# Nanobody substitutions against a bacterial DUF2849 protein

The target is a bacterial DUF2849 domain-containing protein, or possibly one domain of it. Its site consists mostly of loops, and the binder is a 112-residue nanobody.

Target sequence: MAKKTTGLHALTGNLLADGRVVFLAINGGWSDSLDIARLARGENDAAELEAEGAEAVRANVIVDPYLVEVEVGQGQLVPVELRERMRIRGPSVNLEFNSRPNGQAAIAA

Starting nanobody: EVQLVESGGGLVQAGGSLRLSCVASGITGPLINNAWYRQPPGNERDWVATIGVSKTSYADSVKGRFTVSRDNAKNTLYLQMNSLEPEDTATYYCWDNVYQIWGQGTLVTVSS

Computed backbone of the complex, before any changes:
């Protein structure tokens, strides 16, 4: 049986206010990008991320928090599972939110 | 074995500037998700700045005065500290989020 926290994990959820996909950032805030996300390896650090998620739910900041496994791909952090990669991009956002025609939000088209 | 080693700390007068370095060894890829923290004497370690591939962020207390940067040709992170105040006195640590490791710290003392 593989341990569920042997890789690197980030805490994800959706903002209560507008439903955007977000990640807990190193600074304790929420970011729509893994680029500055807080990461955890091992059971204790993963439990701390989960506790932060539970607190954020109680504070009405996010809904549906869970850990997502991430890896380094092509020099950046990406989710391991394709489903999670697609979740970040979403139908209304072509790529990163800052990648609309000039890097301000998702890349147009 | 991956290691981070900070340097550049020292004694500086209020209003002065100092540049900290953090050299990573034992890695084969670029530094991509890193942070600086500081621990004032007798206090907890506080977050200072984060640098990702494309984004940076700063604690409100240092915004506009400190700049984090990275030179991946040298596997080195930097923290440029300007307009230093006595409240900036702390041991400064670099952190690598991918490897989940700390440096040993470098002491910065800002005298009034």

Numbering runs sequentially along each chain, without an antibody scheme. The site includes target I26, N27, much of the loop from S33 to R41, and a patch formed by V72, G75, Q76 and L77.

All structures and outcomes here are computed rather than measured, with each effect drawn from comparing predicted interfaces. Every trial makes substitutions in the reference, the best binder so far, and is judged against it.

## Trial 1

What do N33->D in CDR1 and G52->P in CDR2 do together?

Prediction: The variant is far less likely to bind, by the model. In the reference, binder N33 hydrogen-bonds to the target D35 backbone and rests against target L77, while binder G52 grazes target D35 and I36. The variant cannot be placed reliably. Charge repulsion or a stiffened loop could be responsible.

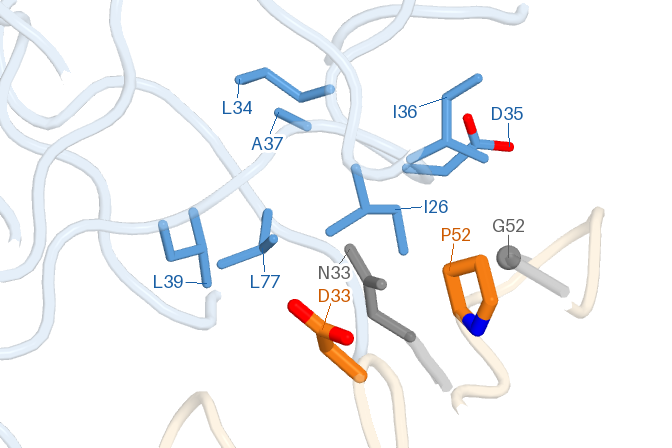
N33->D and G52->P near target D35, I36 and L77, with old side chains gray, new ones orange and target residues blue. Only one of the repeated predictions is pictured each time, with dashes for its possible hydrogen bonds; a bond that most other predictions lack is treated as absent in the text.

## Trial 2

How does S57->D in CDR2 affect the interface?

Prediction: The modelled interaction gets stronger. The serine only brushes target N27 and I36, whereas the aspartate hydrogen-bonds to N27. A carboxylate is a good acceptor for an asparagine amide, which probably explains the gain. This variant becomes the reference.

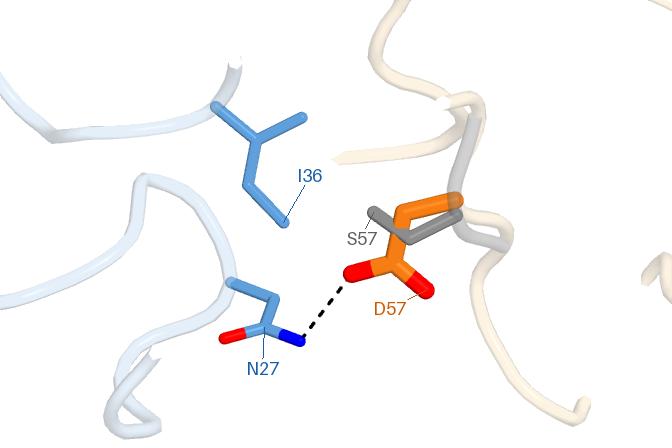
S57->D beside target N27 and I36.

## Trial 3

What follows from G52->F with N97->A in CDR3?

Prediction: The pair is expected to reduce affinity sharply. Binder N97 hydrogen-bonds to the backbone of target A37 and L39, which alanine's side chain cannot do, and phenylalanine adds bulk at binder position 52. No dependable complex emerges, and either substitution could be the cause.

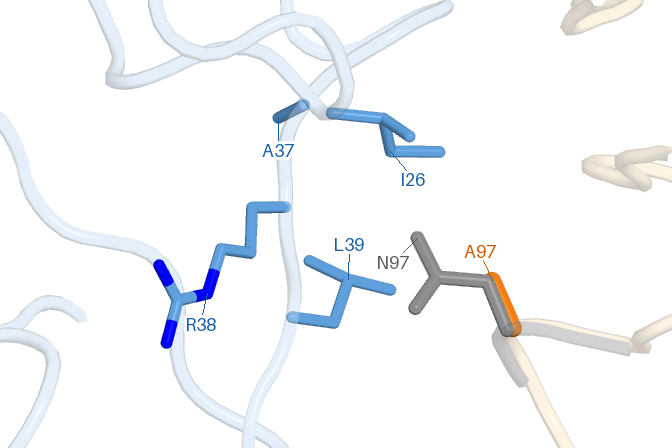
N97->A near target A37 and L39, with the variant laid onto the reference pose.

## Trial 4

What happens with V53->Y and K55->N, both in CDR2?

Prediction: Expected affinity stays about the same, so the reference stands. The tyrosine keeps valine's contact with target Q76 and also reaches G75. The asparagine forms hydrogen bonds with target S33 and D35, where lysine lay against them. Both binder positions retain their backbone bonds to target D35, which may matter more than the side chains.

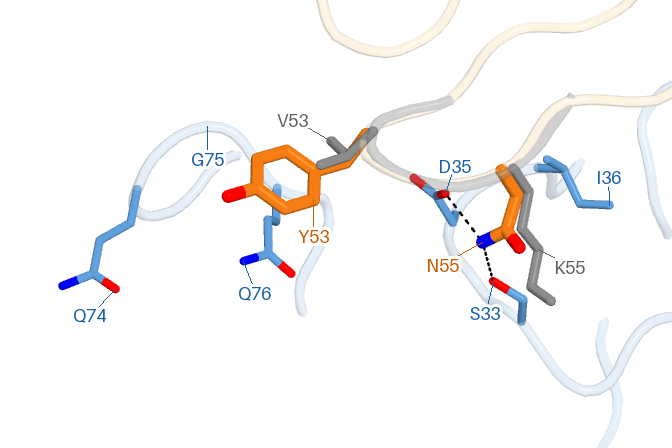
V53->Y and K55->N near target S33, D35, G75 and Q76.

## Trial 5

How does the binder fare with N33->I in CDR1 and S54->V in CDR2?

Prediction: By the model, it is about as likely to bind, and neither substitution is kept. Both positions give up side-chain hydrogen bonds to target D35, and binder I32 loses target L77. However, the new isoleucine sits against target D35 and L77, and the valine keeps the backbone bond to D35, perhaps compensating.

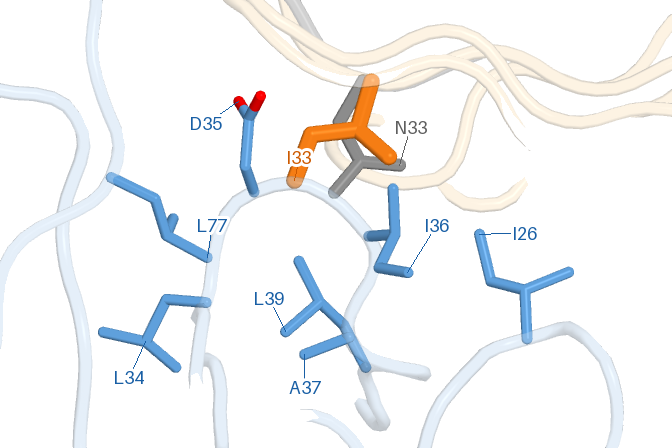
N33->I near target D35 and L77.

## Trial 6

What is the effect of S54->D alone?

Prediction: The modelled interaction is essentially unchanged, and the reference stays. Serine's side-chain hydrogen bond to target D35 gives way to a close approach of like charges. The backbone bond survives, and binder Q100 gains contact with target A40. That serine hydroxyl appears dispensable.

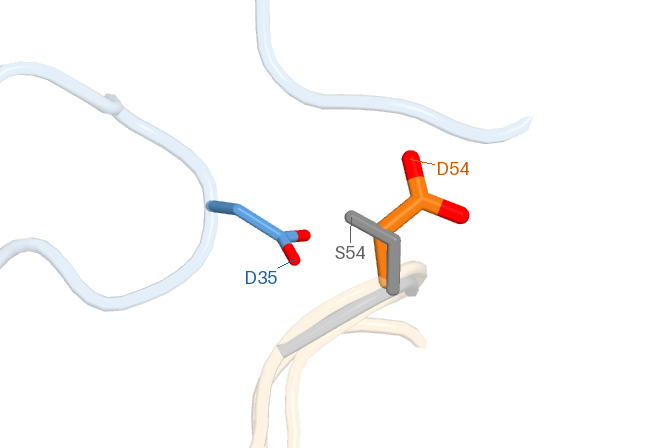
S54->D beside target D35, with the old binder laid onto the new pose.

## Trial 7

What comes of two threonines in CDR2, G52->T and D57->T?

Prediction: A large drop in affinity is expected. The variant replaces the carboxylate that bonds to target N27 and puts a branched side chain near target D35 and I36. Its placement is too uncertain to show which matters more.

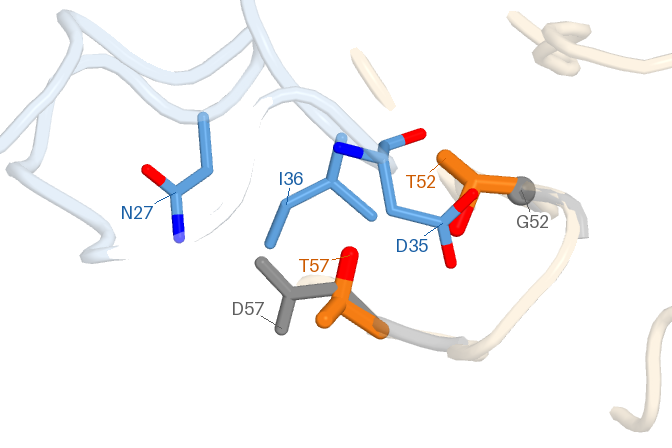
G52->T and D57->T near target N27, D35 and I36, with the variant laid onto the reference pose.

## Trial 8

What does G52->K do by itself?

Prediction: The modelled interaction gets much weaker, with no reliable pose. Lysine might seem a natural partner for the nearby target D35, but this substitution alone is enough for the loss. The loop may need glycine's small size or backbone freedom.

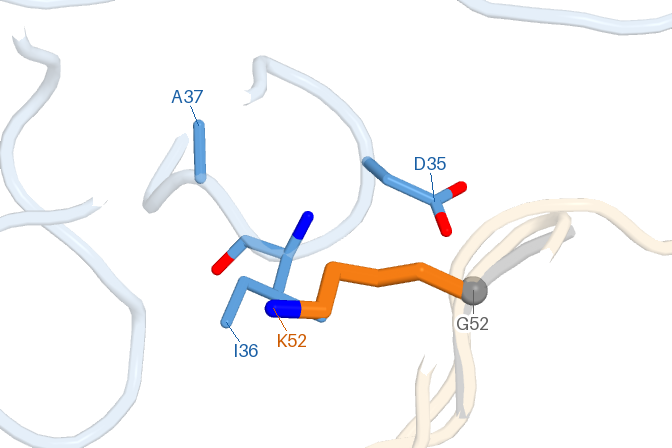
G52->K near target D35, I36 and A37, with the variant laid onto the reference pose.

## Trial 9

Where do D57->S in CDR2 and Y99->F in CDR3 lead?

Prediction: The variant is less likely to bind, by the model. The restored serine loses the hydrogen bond to target N27 and only skims I36. Neither aromatic residue at binder position 99 touches the target steadily. Since this reverses trial 2, losing the aspartate is the likelier cause.

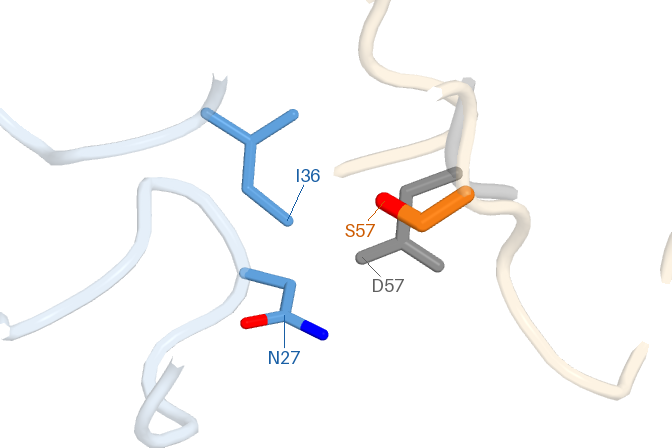
D57->S beside target N27 and I36.

## Trial 10

How do N33->F in CDR1 and Q100->V in CDR3 combine?

Prediction: Expected affinity falls steeply. Binder N33 and Q100 hydrogen-bond to the backbone of target D35 and L39, respectively, and Q100 also meets target L8. Neither new side chain can form such bonds, and the ring may crowd the site, but the complex is too uncertain to tell.

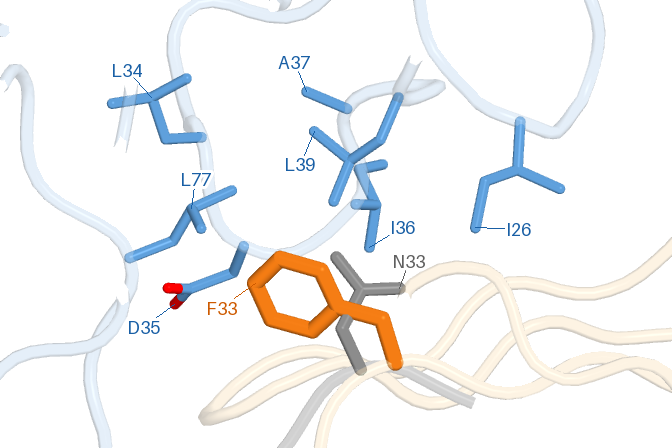
N33->F near target D35, L39 and L77.

## Trial 11

What results from S54->P in CDR2 with Q100->R in CDR3?

Prediction: The modelled interaction weakens greatly. The arginine keeps the bond to the target L39 backbone and adds a salt bridge with target D45, while binder N33 gains a bond to the target A37 backbone. Yet binder positions 53, 54 and 55 all lose their backbone bonds to target D35. Proline lacks a backbone NH and may distort this turn, although its effect is not isolated.

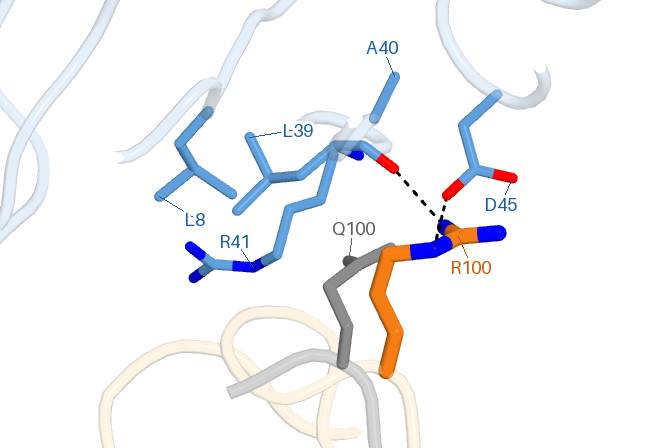
Q100->R near target L8, L39 and D45.

## Trial 12

What changes with G52->N alone?

Prediction: This substitution is expected to reduce affinity greatly. Like glycine, asparagine makes only glancing contact with target D35 and I36. Elsewhere, binder V53 loses its backbone bond to target D35, and binder I32 and N33 lose target L77. A side chain here seems to unsettle the neighbouring loops.

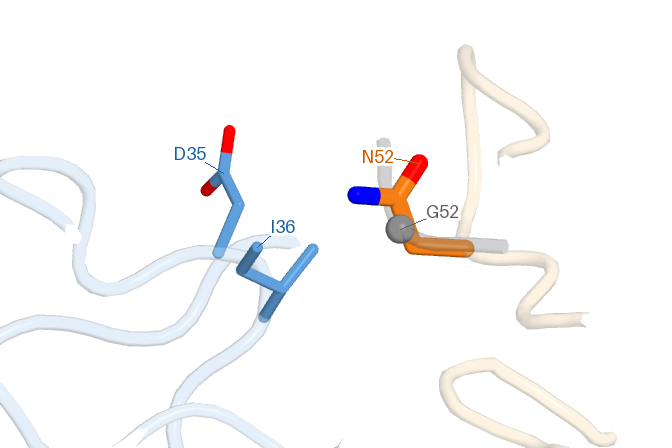
G52->N beside target D35 and I36.

## Trial 13

What about G52->S in CDR2 with V98->I in CDR3?

Prediction: Binding becomes less likely, by the model. The serine hydrogen-bonds to target D35. The isoleucine keeps valine's contact with target V72 and backbone bond to R41, and also reaches L77. Binder I32, however, loses target G75, Q76 and L77, which may outweigh the new contacts.

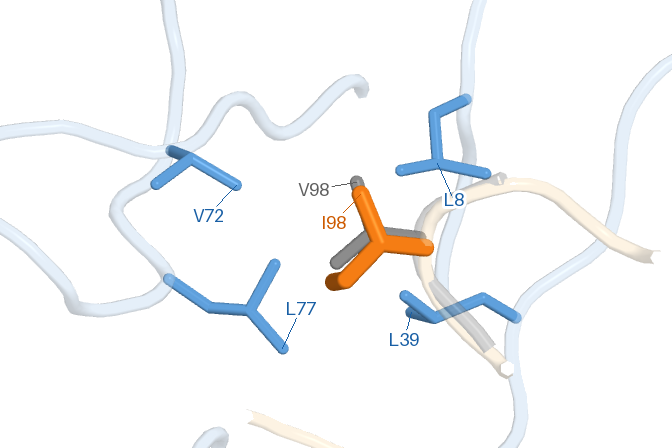
V98->I near target L39, V72 and L77.

## Trial 14

What is the outcome of N33->Y in CDR1 with D57->E in CDR2?

Prediction: The modelled interaction is far weaker, and no trustworthy pose forms. As in trial 10, a ring replaces the asparagine beside target D35 and L77. Glutamate keeps the charge at binder position 57, but its extra length may misplace the bond to target N27.

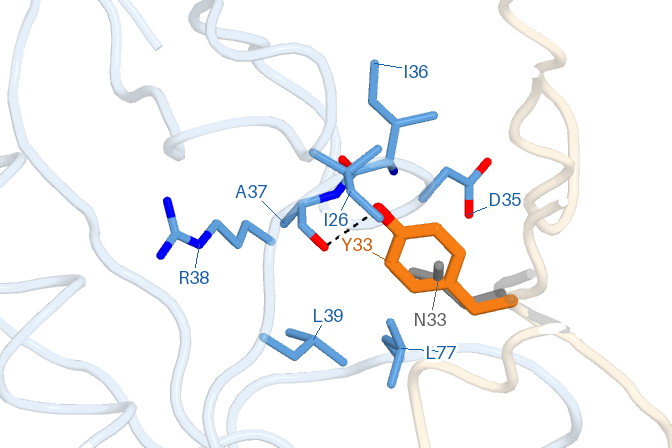
N33->Y near target D35, A37 and L77.

## Trial 15

How do the adjacent CDR1 substitutions N33->S and N34->Q fare?

Prediction: Together they are expected to enhance affinity. The serine only lightly meets target I26, D35 and L77, without asparagine's hydrogen bond, and binder position 34 has no steady target contact before or after. Binder Q100 gains target A40, while binder I32 loses target Q76 and L77. These contacts do not explain the gain. Both substitutions enter the reference.

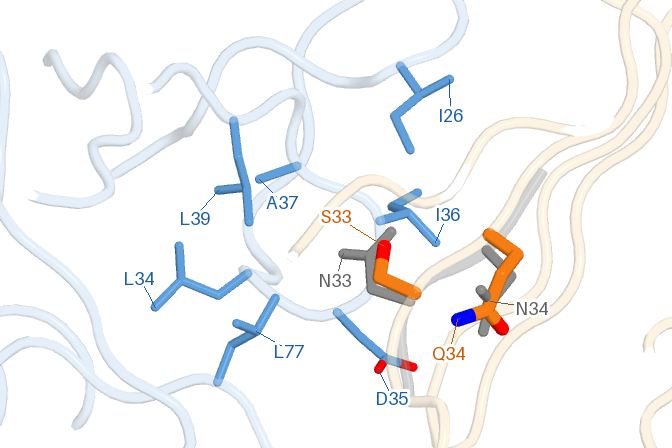
N33->S and N34->Q, with target I26, D35 and L77 drawn.

## Trial 16

What does I32->Y in CDR1 bring?

Prediction: Expected affinity holds roughly level, so isoleucine stays. Tyrosine keeps the contacts with target V72 and G75 and adds Q76. In an apparent trade, binder V53, K55 and Q100 stop resting against target Q76, D35 and A40, respectively.

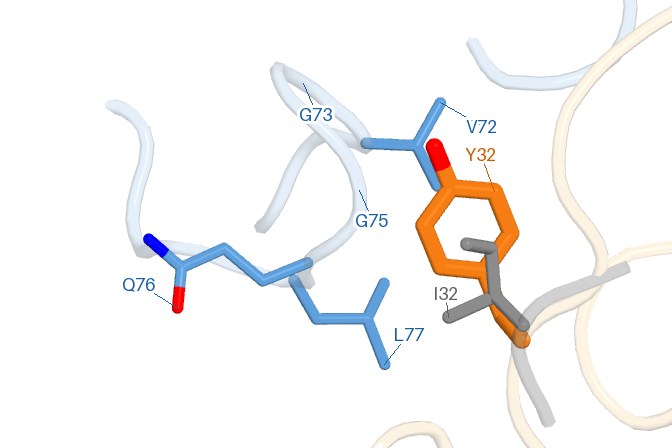
I32->Y near target V72, G75 and Q76.

## Trial 17

What happens when I32->V in CDR1 accompanies Q100->R in CDR3?

Prediction: The modelled interaction gets weaker. Valine still meets target V72 and G75, and arginine again forms a salt bridge with target D45. Despite some new CDR1 contacts, binder T50 loses target I26, and binder N97 loses its bond to the target L39 backbone. Those losses may outweigh the salt bridge.

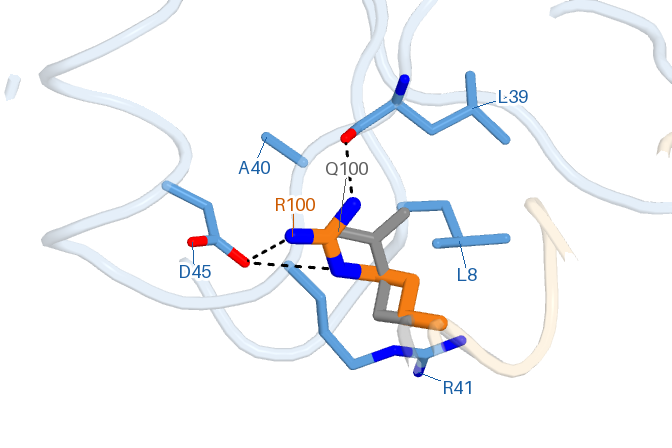
Q100->R near target L39, A40 and D45.

## The final design and what the target favors

The best design comes from trial 15 and carries N33->S, N34->Q and S57->D. By the model, it is far more likely to bind than the starting nanobody, and its interface is predicted with confidence.

Final sequence: EVQLVESGGGLVQAGGSLRLSCVASGITGPLISQAWYRQPPGNERDWVATIGVSKTDYADSVKGRFTVSRDNAKNTLYLQMNSLEPEDTATYYCWDNVYQIWGQGTLVTVSS

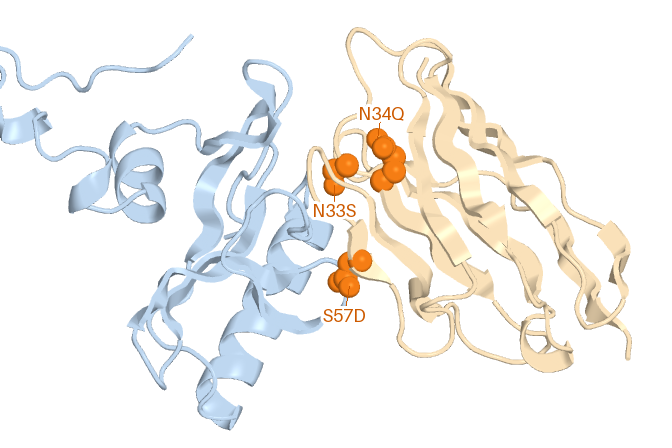
The whole final complex, with the target pale blue, the binder pale orange and side chains that differ from the start as orange spheres.

The predictions favor an interface built on backbone hydrogen bonds. Binder residues 53 to 55 hold target D35 through their main chain and accept several different side chains. Binder V98 bonds through its backbone to target R41, while the amides of binder N97 and Q100 suit the target backbone at A37 and L39.

Around this core, the model favors aspartate at binder position 57, facing target N27, and the pairing of binder S33 with Q34. Isoleucine or tyrosine serves at binder position 32, against target V72 and G75. Binder W47 lies against target N27, and binder T50 against target I26 and I36, though neither is varied.

Above all, the predictions favor keeping binder G52, since every variant replacing it fares worse. Proline at binder position 54, aspartate or aromatic rings at 33, and arginine at 100 also look best avoided, though each is tested only alongside another substitution.